A methionine on a helix of the succinoglycan biosynthesis protein ExoI from Xaviernesmea oryzae offers a binder a long, flexible, nonpolar side chain to lean against. Leucines and alanines flank it, and charged and polar residues lie nearby. The binder here is a nanobody of 124 residues. Nothing is measured: every structure is modelled, and every change in binding reflects a computed assessment of the interface.

Target sequence: MHRSVARLLLLSTTLLTEGGQSFSIAHAAAANFDIPQSGLTILTGDSWRIGEQVFRLYGVQSCLRGTAYTDRAGKQQDCGAVSAAVLAAILRDTKPRCSPVAQISRPSSTPLTIIVVCAAHVGSETLDLGSIIITQGFGFAAMNGHGRPVYAPYLAQEMLAQQARAGLWAFPDVPQPNLDAAQ

Starting nanobody: QVKLEESGGGLVQAGGSLRLSCAASERTSGSLLSAWFRQAPGAEREFVAVIDYDLGSTYYADSVKGRFTISRDNAKVTVYLQMNNLKREDTAVYFCAVLVFSKGGILRIGQVYWGQGTQVTVSS

Backbone model:
């Protein structure tokens, strides 16, 4: 059976006014979808674009482009760029299937951002993609504006990655995202 | 310095129950969450359960869901893990950990404190 790429269908009821157009946007629940191998643009260590549609992992926050850590050779590395490259490799290798769980719509911005939870294929098993990224040490648990985790299990898994010195946690100056990166 | 001490481990037959405790040496102002982890022989340490201090929300690994219950006292000094219907696969060293906010600001996370572990052995 062929799996269709799921899309968010926007149904509009439009009232035309004066010299411009006004849109009323009705949001429909998007179906589960596979991340495609082509037409995919990695934006950050926790987000990507397919066409004009932006997706972001639920409860995960990557370090930002332009923030740095010092590698074992004493060289500064761009933490955001490293995180994006790791996300690209994981998406390629595990070919996740994603479920939309929320969306962010802002009147002054397009496109919509769809928040997703993704199941990664690792050997014969299916594992949560957010958990893979965090336990491997290439992502952080996202925090809300009140300093609490968006998803408490991801923060517990981050504590485990830190204990193991996994991924970016191997570097003492890893630039952890601040609360201003909250979801 | 906060010190965590686990207790309540031991030998138990399959199908049995144990209650683990994790006592903090002092009350931690600004505790964010407490969690239990375990490490079986030859395996990596894995997540078991977590409780969010403010909301009291609890979350569990799939392998223990419905059998284990994480809880805490109202003074936020002790966290517990009630383990029911124990299986041989539950044999491990169990670790507690507590995350507190960093002092003096709005930072993503603060200090993590780890216990030294308590052995749980499930015999058939």
């Amino acid at each position: 059976m062929h799996r269709s790429v799921a899309r968010l269908l926007l149904l509009s009821t439009t009232l035309l006014t004066e010299g411009g157009q006004s849109f009323s946007i009705a949001h429909a629940a998007a179906a589960n979808f596979d991340i495609p191998q082509s037409g995919l643009t990695i934006l950050t260590g926790d987000s990507w674009r397919i066409g004009e549609q932006v997706f972001r992992l639920y409860g995960v926050q990557s370090c930002l482009r332009g923030t740095a850590y010092t590698d074992r050779a004493g060289k500064q590395q761009d933490c955001g760029a490293v995180s994006a490259a790791v996300l690209a490799a994981i998406l390629r290798d595990t070919k996740p299937r994603c479920s939309p769980v929320a969306q962010i719509s802002r009147p002054s911005s397009t496109p919509l951002t769809i928040i997703v939870v993704c199941a990664a294929h690792v050997g014969s098993e299916t594992l949560d993609l957010g958990s893979i990224i965090i336990t491997q040490g290439f992502g952080f648990a996202a925090m809300n504006g009140h300093g609490r985790p968006v998803y408490a299990p991801y923060l517990a898994q981050e504590m485990l990655a830190q204990q193991a010195r996994a991924g970016l946690w191997a570097f003492p100056d890893v630039p952890q995202p601040n609360l201003d990166a909250a979801q | 310095q906060v010190k965590l001490e686990e207790s309540g481990g031991g030998l138990v037959q399959a199908g049995g129950s144990l209650r683990l405790s994790c006592a903090a040496s002092e009350r931690t102002s600004g505790s964010l969450l407490s969690a239990w982890f375990r490490q079986a022989p030859g395996a990596e340490r894995e997540f078991v359960a977590v409780i969010d201090y403010d909301l009291g929300s609890t979350y569990y690994a799939d392998s223990v869901k419905g059998r284990f219950t994480i809880s805490r006292d109202n003074a936020k000094v002790t966290v517990y893990l009630q383990m029911n219907n124990l299986k041989r696969e539950d044999t491990a060293v169990y670790f507690c950990a507590v995350l507190v906010f960093s002092k003096g600001g709005i930072l993503r996370i603060g200090q993590v404190y780890w216990g030294q572990g308590t052995q749980v052995t499930v015999s058939s």

Numbering runs sequentially along each chain and follows no antibody scheme. In the starting model, the target methionine, M159, meets binder residues L33 in CDR1, L99 and V112 in CDR3, and W114 in the framework. Binder F37, R45, F47, V50 and Y59 cover more of the same helical region, while binder R108 reaches toward the adjoining loops. Each step mutates the template, meaning the best design so far, and is compared with it.

Step 1 is D52V/L55G/G104S, and against the target this variant is predicted to perform far worse than the template. In CDR2, D52 grazes target R148 and L55 rests against it, whereas G104 in CDR3 has no lasting contact. The variant cannot be placed with confidence. Removing both a negative charge and a nonpolar surface beside the arginine may be costly, but the three mutations cannot be judged separately.

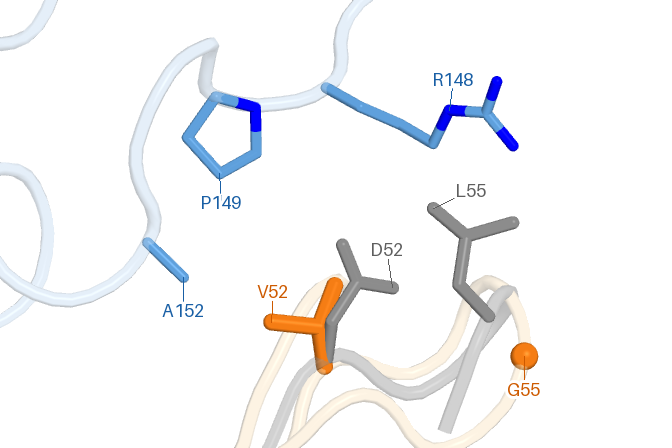
D52V and L55G overlaid on the template pose near target R148, P149 and A152, with old side chains gray, new ones orange and target residues blue. Only one of the repeated predictions is pictured each time, with dashes for its possible hydrogen bonds; some don't hold up in repeat predictions, and the text doesn't count them.

Step 2, L33K/I106L/V112H, appears in the model to disfavor binding strongly. L33 lies against target L155 and M159, V112 also meets M159, and I106 in CDR3 only brushes target L179. No reliable pose emerges. Lysine and histidine bring polar groups to a greasy patch, where shedding their water would probably go unrewarded.

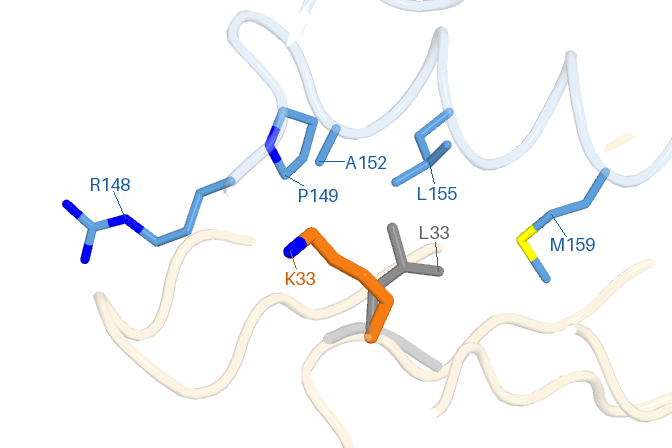
L33K overlaid on the template pose near target L155 and M159.

Step 3 tests L32I/L33I/I106G, and the computed verdict is favorable. In CDR1, L32 only skims target G147, R148 and L155, whereas I32 settles against target P149. I33 keeps L155 and M159 and adds target A156. G106 stays at the fringe of target L179, and binder F47 loses its contact with target P153. Isoleucine is as nonpolar as leucine but branches closer to the backbone, which may fit this surface better, although no single mutation can take the credit. The variant becomes the template.

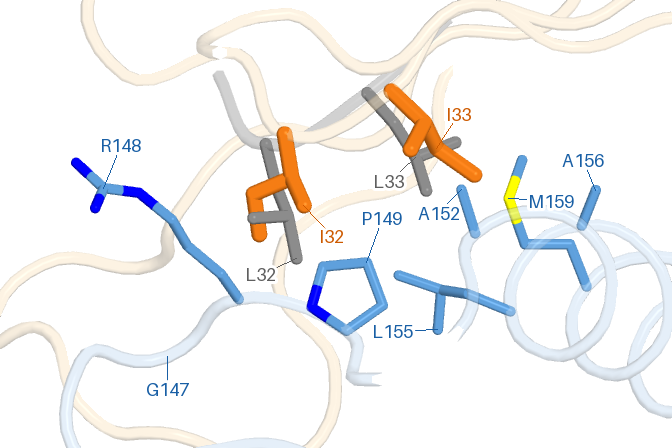
L32I and L33I with target P149, L155, A156 and M159.

Step 4, D52H, is likely a large setback for predicted binding. The template's D52 makes only glancing contact with target P149 and A152, yet with histidine there the model finds no convincing arrangement. Such light contacts do not explain the loss. The ring may be too bulky, or the aspartate may help to shape CDR2.

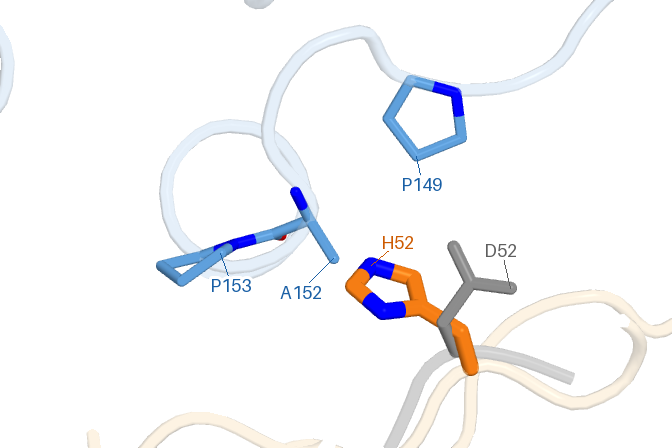
D52H overlaid on the template pose near target P149, A152 and P153.

In step 5, the D52Y/D54I/I109Y variant is expected to perform much worse than the template. D54 in CDR2 forms a salt bridge with target R148, which isoleucine cannot do. The tyrosines replace residues at the margin of the interface: D52, and I109 in CDR3, which skims target E158, Q162 and Q176. The pose becomes uncertain, and either the missing charge or the added bulk could be responsible.

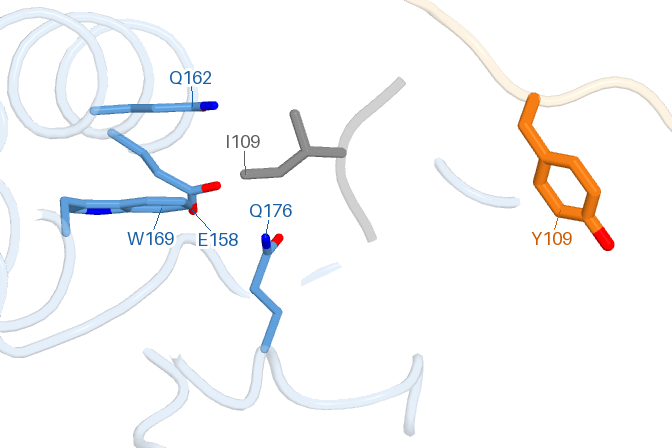
I109Y overlaid on the template pose near target E158, Q162, W169 and Q176.

Step 6, I32T/L99M/R108I, appears to weaken modelled binding greatly. In the template, R108 rests on target F140 and P177, hydrogen-bonds to the backbone of target A141 and forms a salt bridge with target E158. Isoleucine has no polar side-chain group to offer, and in a shifted pose it merely grazes target N178 and L179. T32 loses target P149, while M99 retains the leucine's contacts with target L155 and M159. The vanished arginine network is a plausible cause, though it is not isolated here.

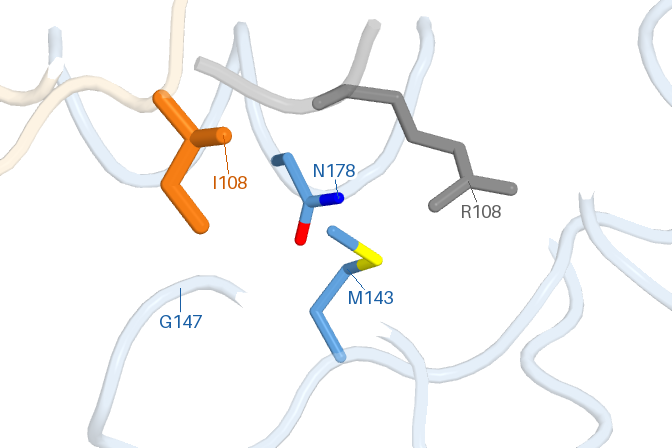
R108I, with the template overlaid on the new pose, near target M143, G147 and N178.

Step 7 evaluates V50P, and the prediction is strongly unfavorable. V50 in CDR2 fits against target A152, P153 and A156, a compact nonpolar surface well suited to valine. The proline variant has no trustworthy pose. Proline is also small and nonpolar, but it lacks a backbone NH and restricts the chain, so it may distort the strand that presents this position.

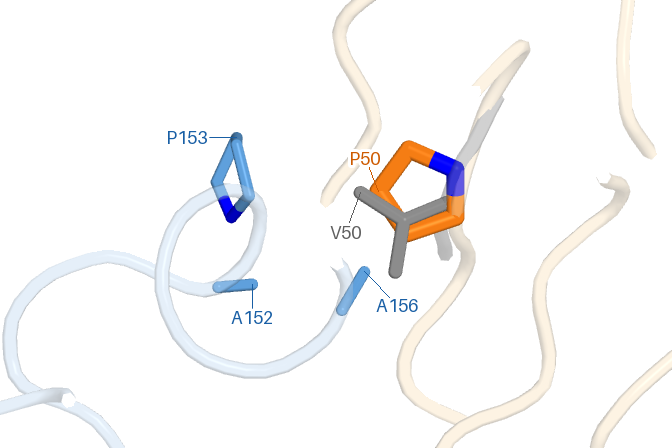
V50P overlaid on the template pose near target A152, P153 and A156.

Step 8, I32M/D52N/R108G, is likely a major setback, according to the model. It changes the residue lying against target P149, neutralizes D52 and removes the entire side chain that links target F140, A141 and E158. The binding mode is left unresolved. Glycine can replace none of the arginine's side-chain interactions, but the other two mutations may also contribute.

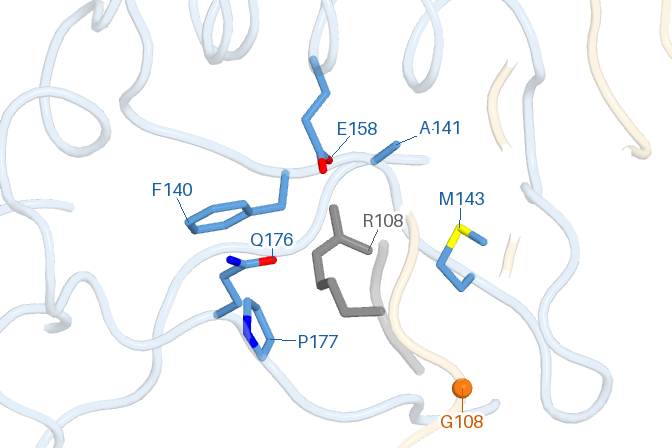
R108G overlaid on the template pose near target F140, A141, E158 and P177.

In step 9, V50F/D54G/Y59V is predicted to fall far below the template. Phenylalanine adds a ring where V50 already meets the target helix, glycine removes the charge paired with target R148, and valine shortens Y59, the CDR2 residue that covers target Y151, A152 and P153. The model cannot settle on a placement. Crowding at one position and lost contact at the others are both reasonable explanations.

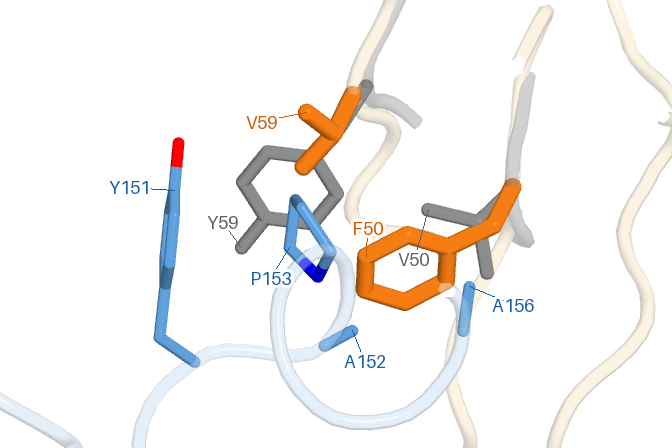
V50F and Y59V overlaid on the template pose near target Y151, A152, P153 and A156.

Step 10 is R108M, which on its own appears to disfavor binding in the prediction. M108 lies against target A182 and leaves behind the arginine's partners, target F140, A141, E158 and P177. Binder F37 gains contact with target M159, but this does not make up the difference. Methionine keeps a long, flexible chain without the guanidinium group, so the result suggests that this site rewards charge and hydrogen bonding as well as reach.

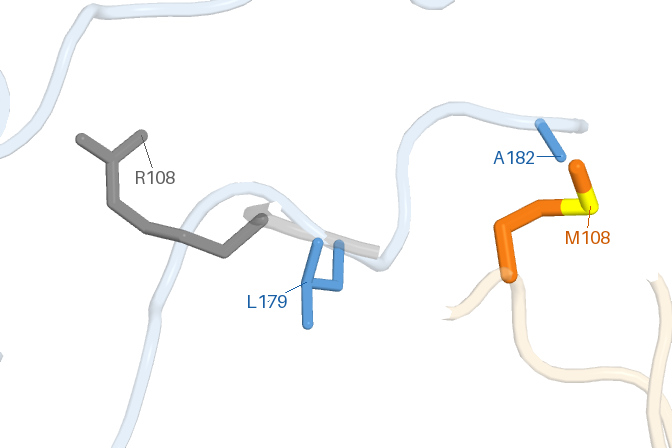
R108M, with the template overlaid on the new pose, near target L179 and A182.

Step 11 tests I32V/I33L/R108S, and the computed call is very unfavorable. The binder shifts: V32 leaves target P149 and only skims target A164, while L33 moves from target L155, A156 and M159 to Q163 and A164. S108 makes a backbone hydrogen bond to target Q136 in place of the arginine's network, and binder W114 no longer rests on target Q163. Leucine at 33 is compatible with the starting pose, so the short serine is the likelier cause of the movement, possibly helped by V32.

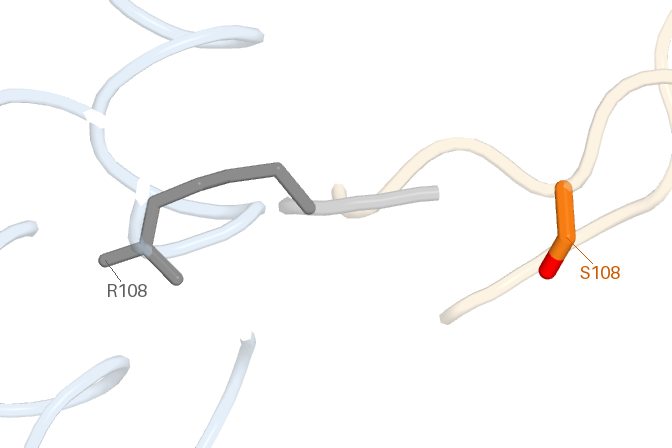
R108S, with the template overlaid on the new pose and no target residue close enough to draw.

Step 12, S31I, is likely an improvement in predicted binding. Neither serine nor isoleucine at this CDR1 position holds a steady contact with the target. Elsewhere, binder F47 regains target P153 and binder W114 picks up target L160. The benefit seems indirect, perhaps through a change in how CDR1 sits, but the contacts do not reveal a mechanism. The template now carries I31.

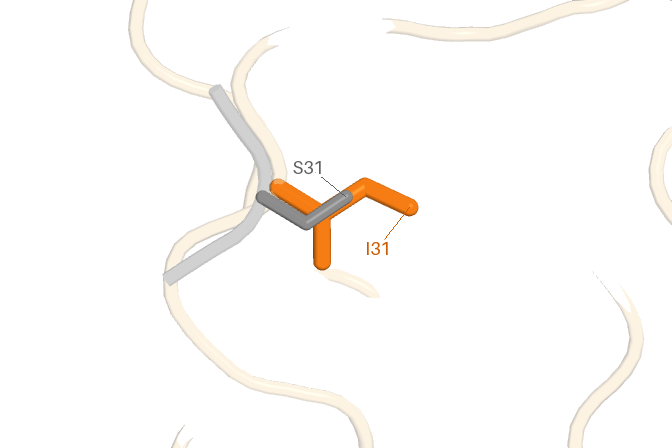
S31I, with no target residue close enough to draw.

In step 13, the D54I/Y59F/L99V variant is predicted to perform far worse than the template. It gives up the salt bridge to target R148, removes the hydroxyl from the ring covering target Y151, A152 and P153, and shortens the side chain against target L155 and M159. No dependable pose results. Y59F and L99V look conservative, but their effects cannot be separated from the loss of D54.

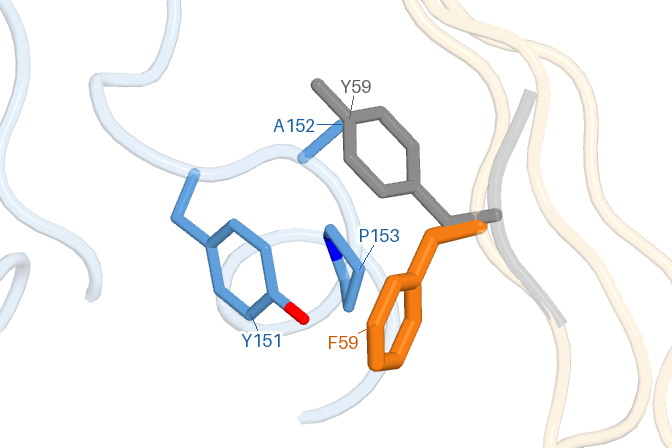
Y59F overlaid on the template pose near target Y151, A152 and P153.

Step 14 is D54S, and taken alone it appears to be very damaging to modelled binding. D54 lies against target R148 and pairs with its charge, whereas S54 has no persistent contact and the binder adopts a different pose. Serine is small and polar but neutral, so the carboxylate probably helps to orient the binder. This reading also fits the poor predictions for the variants containing D54I or D54G.

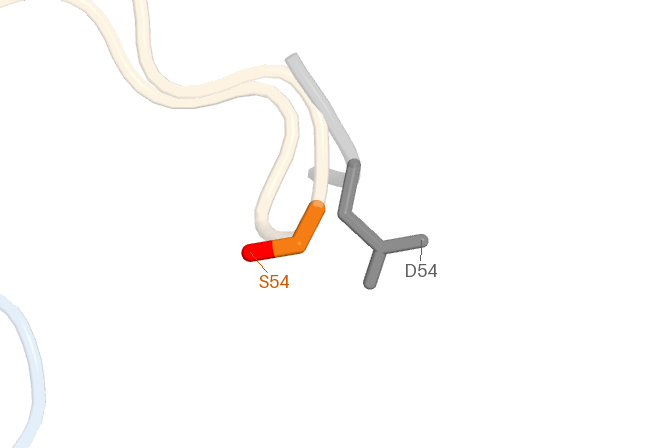
D54S, with the template overlaid on the new pose and no target residue close enough to draw.

Step 15 evaluates I109G/V112P, and the predicted effect is favorable. In the current template, I109 rests on target M143 and L179, and V112 on target M159. Both replacements touch less: G109 only brushes L179, and P112 skims M159 and target Q162. Binder L107, however, now lies against M159. Glycine permits new backbone angles and proline restricts them, so together they may reshape CDR3 to present L107 better. The pair is carried forward.

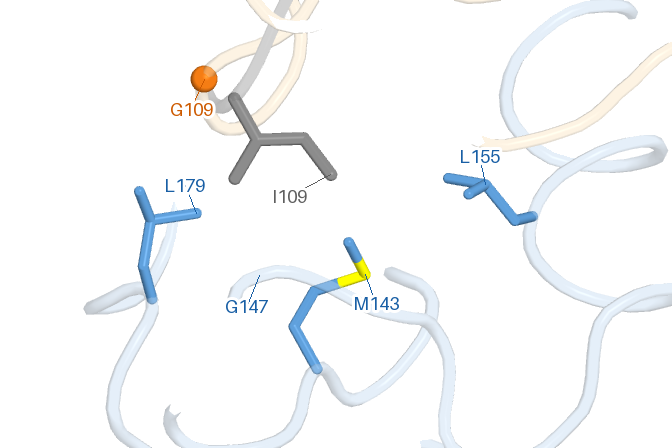
I109G with target M143, G147, L155 and L179.

Step 16, I33P/G106L, is likely a severe setback for computed binding. I33 covers target L155, A156 and M159, and in this template the backbone of G106 hydrogen-bonds to target Q176. The variant yields no credible placement. Proline may bend CDR1 away from the helix, or leucine may crowd the close approach that glycine allows.

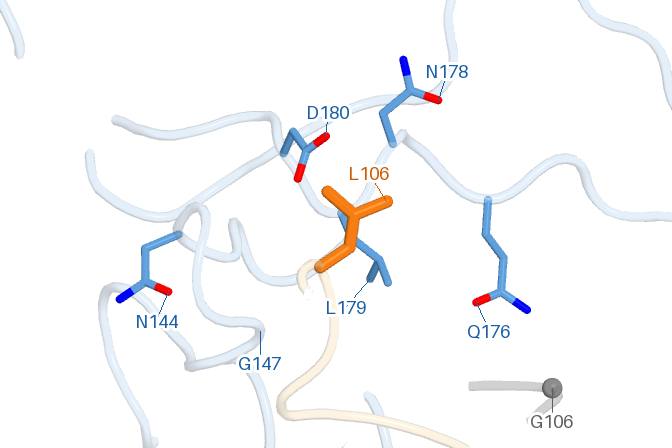
I33P's companion mutation G106L overlaid on the template pose near target Q176, N178 and L179.

The best design overall is the template from step 15, which carries S31I/L32I/L33I/I106G/I109G/V112P. It is predicted to bind far better than the starting nanobody, with a confidently modelled interface.

Final nanobody: QVKLEESGGGLVQAGGSLRLSCAASERTSGIIISAWFRQAPGAEREFVAVIDYDLGSTYYADSVKGRFTISRDNAKVTVYLQMNNLKREDTAVYFCAVLVFSKGGGLRGGQPYWGQGTQVTVSS

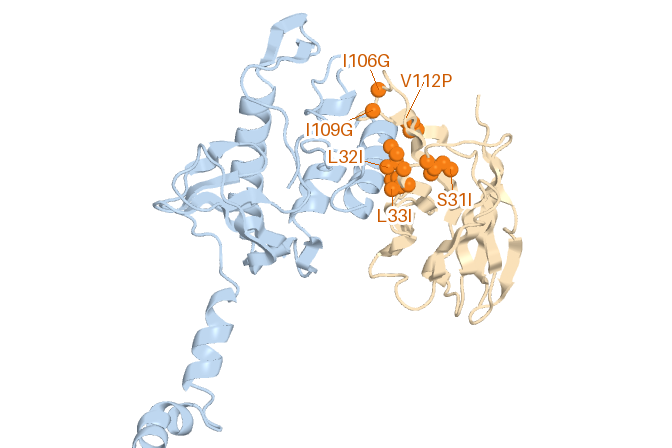
The whole final complex, with the target pale blue, the binder pale orange and side chains that differ from the start shown as orange spheres.

The predictions favor a binder that covers the target's helical face with nonpolar side chains. Binder I33 and L99 meet target L155 and M159, and binder L107 spans target E158, M159, Q162 and W169. From the framework, F37, R45, F47 and W114 cover the stretch from target P153 to Q163, with W114 hydrogen-bonding to Q163, although these positions go untested. A compact valine at binder position 50 and an aromatic ring at 59 sit over target A152 and P153.

Beside this patch, the predictions favor an arginine at binder position 108, which pairs with target E158, rests on F140 and hydrogen-bonds to the backbones of A141 and P177. They also favor an aspartate at binder position 54 beside target R148, although the final model shows contact there without the earlier salt bridge. Isoleucine at binder position 31 helps without a steady contact of its own, and glycines at 106 and 109 with proline at 112 belong to favored combinations that may shape CDR3. The changes to avoid, on these predictions, are replacing R108 or D54, putting proline at 50 or histidine at 52, and, less certainly, bringing polar side chains against target M159.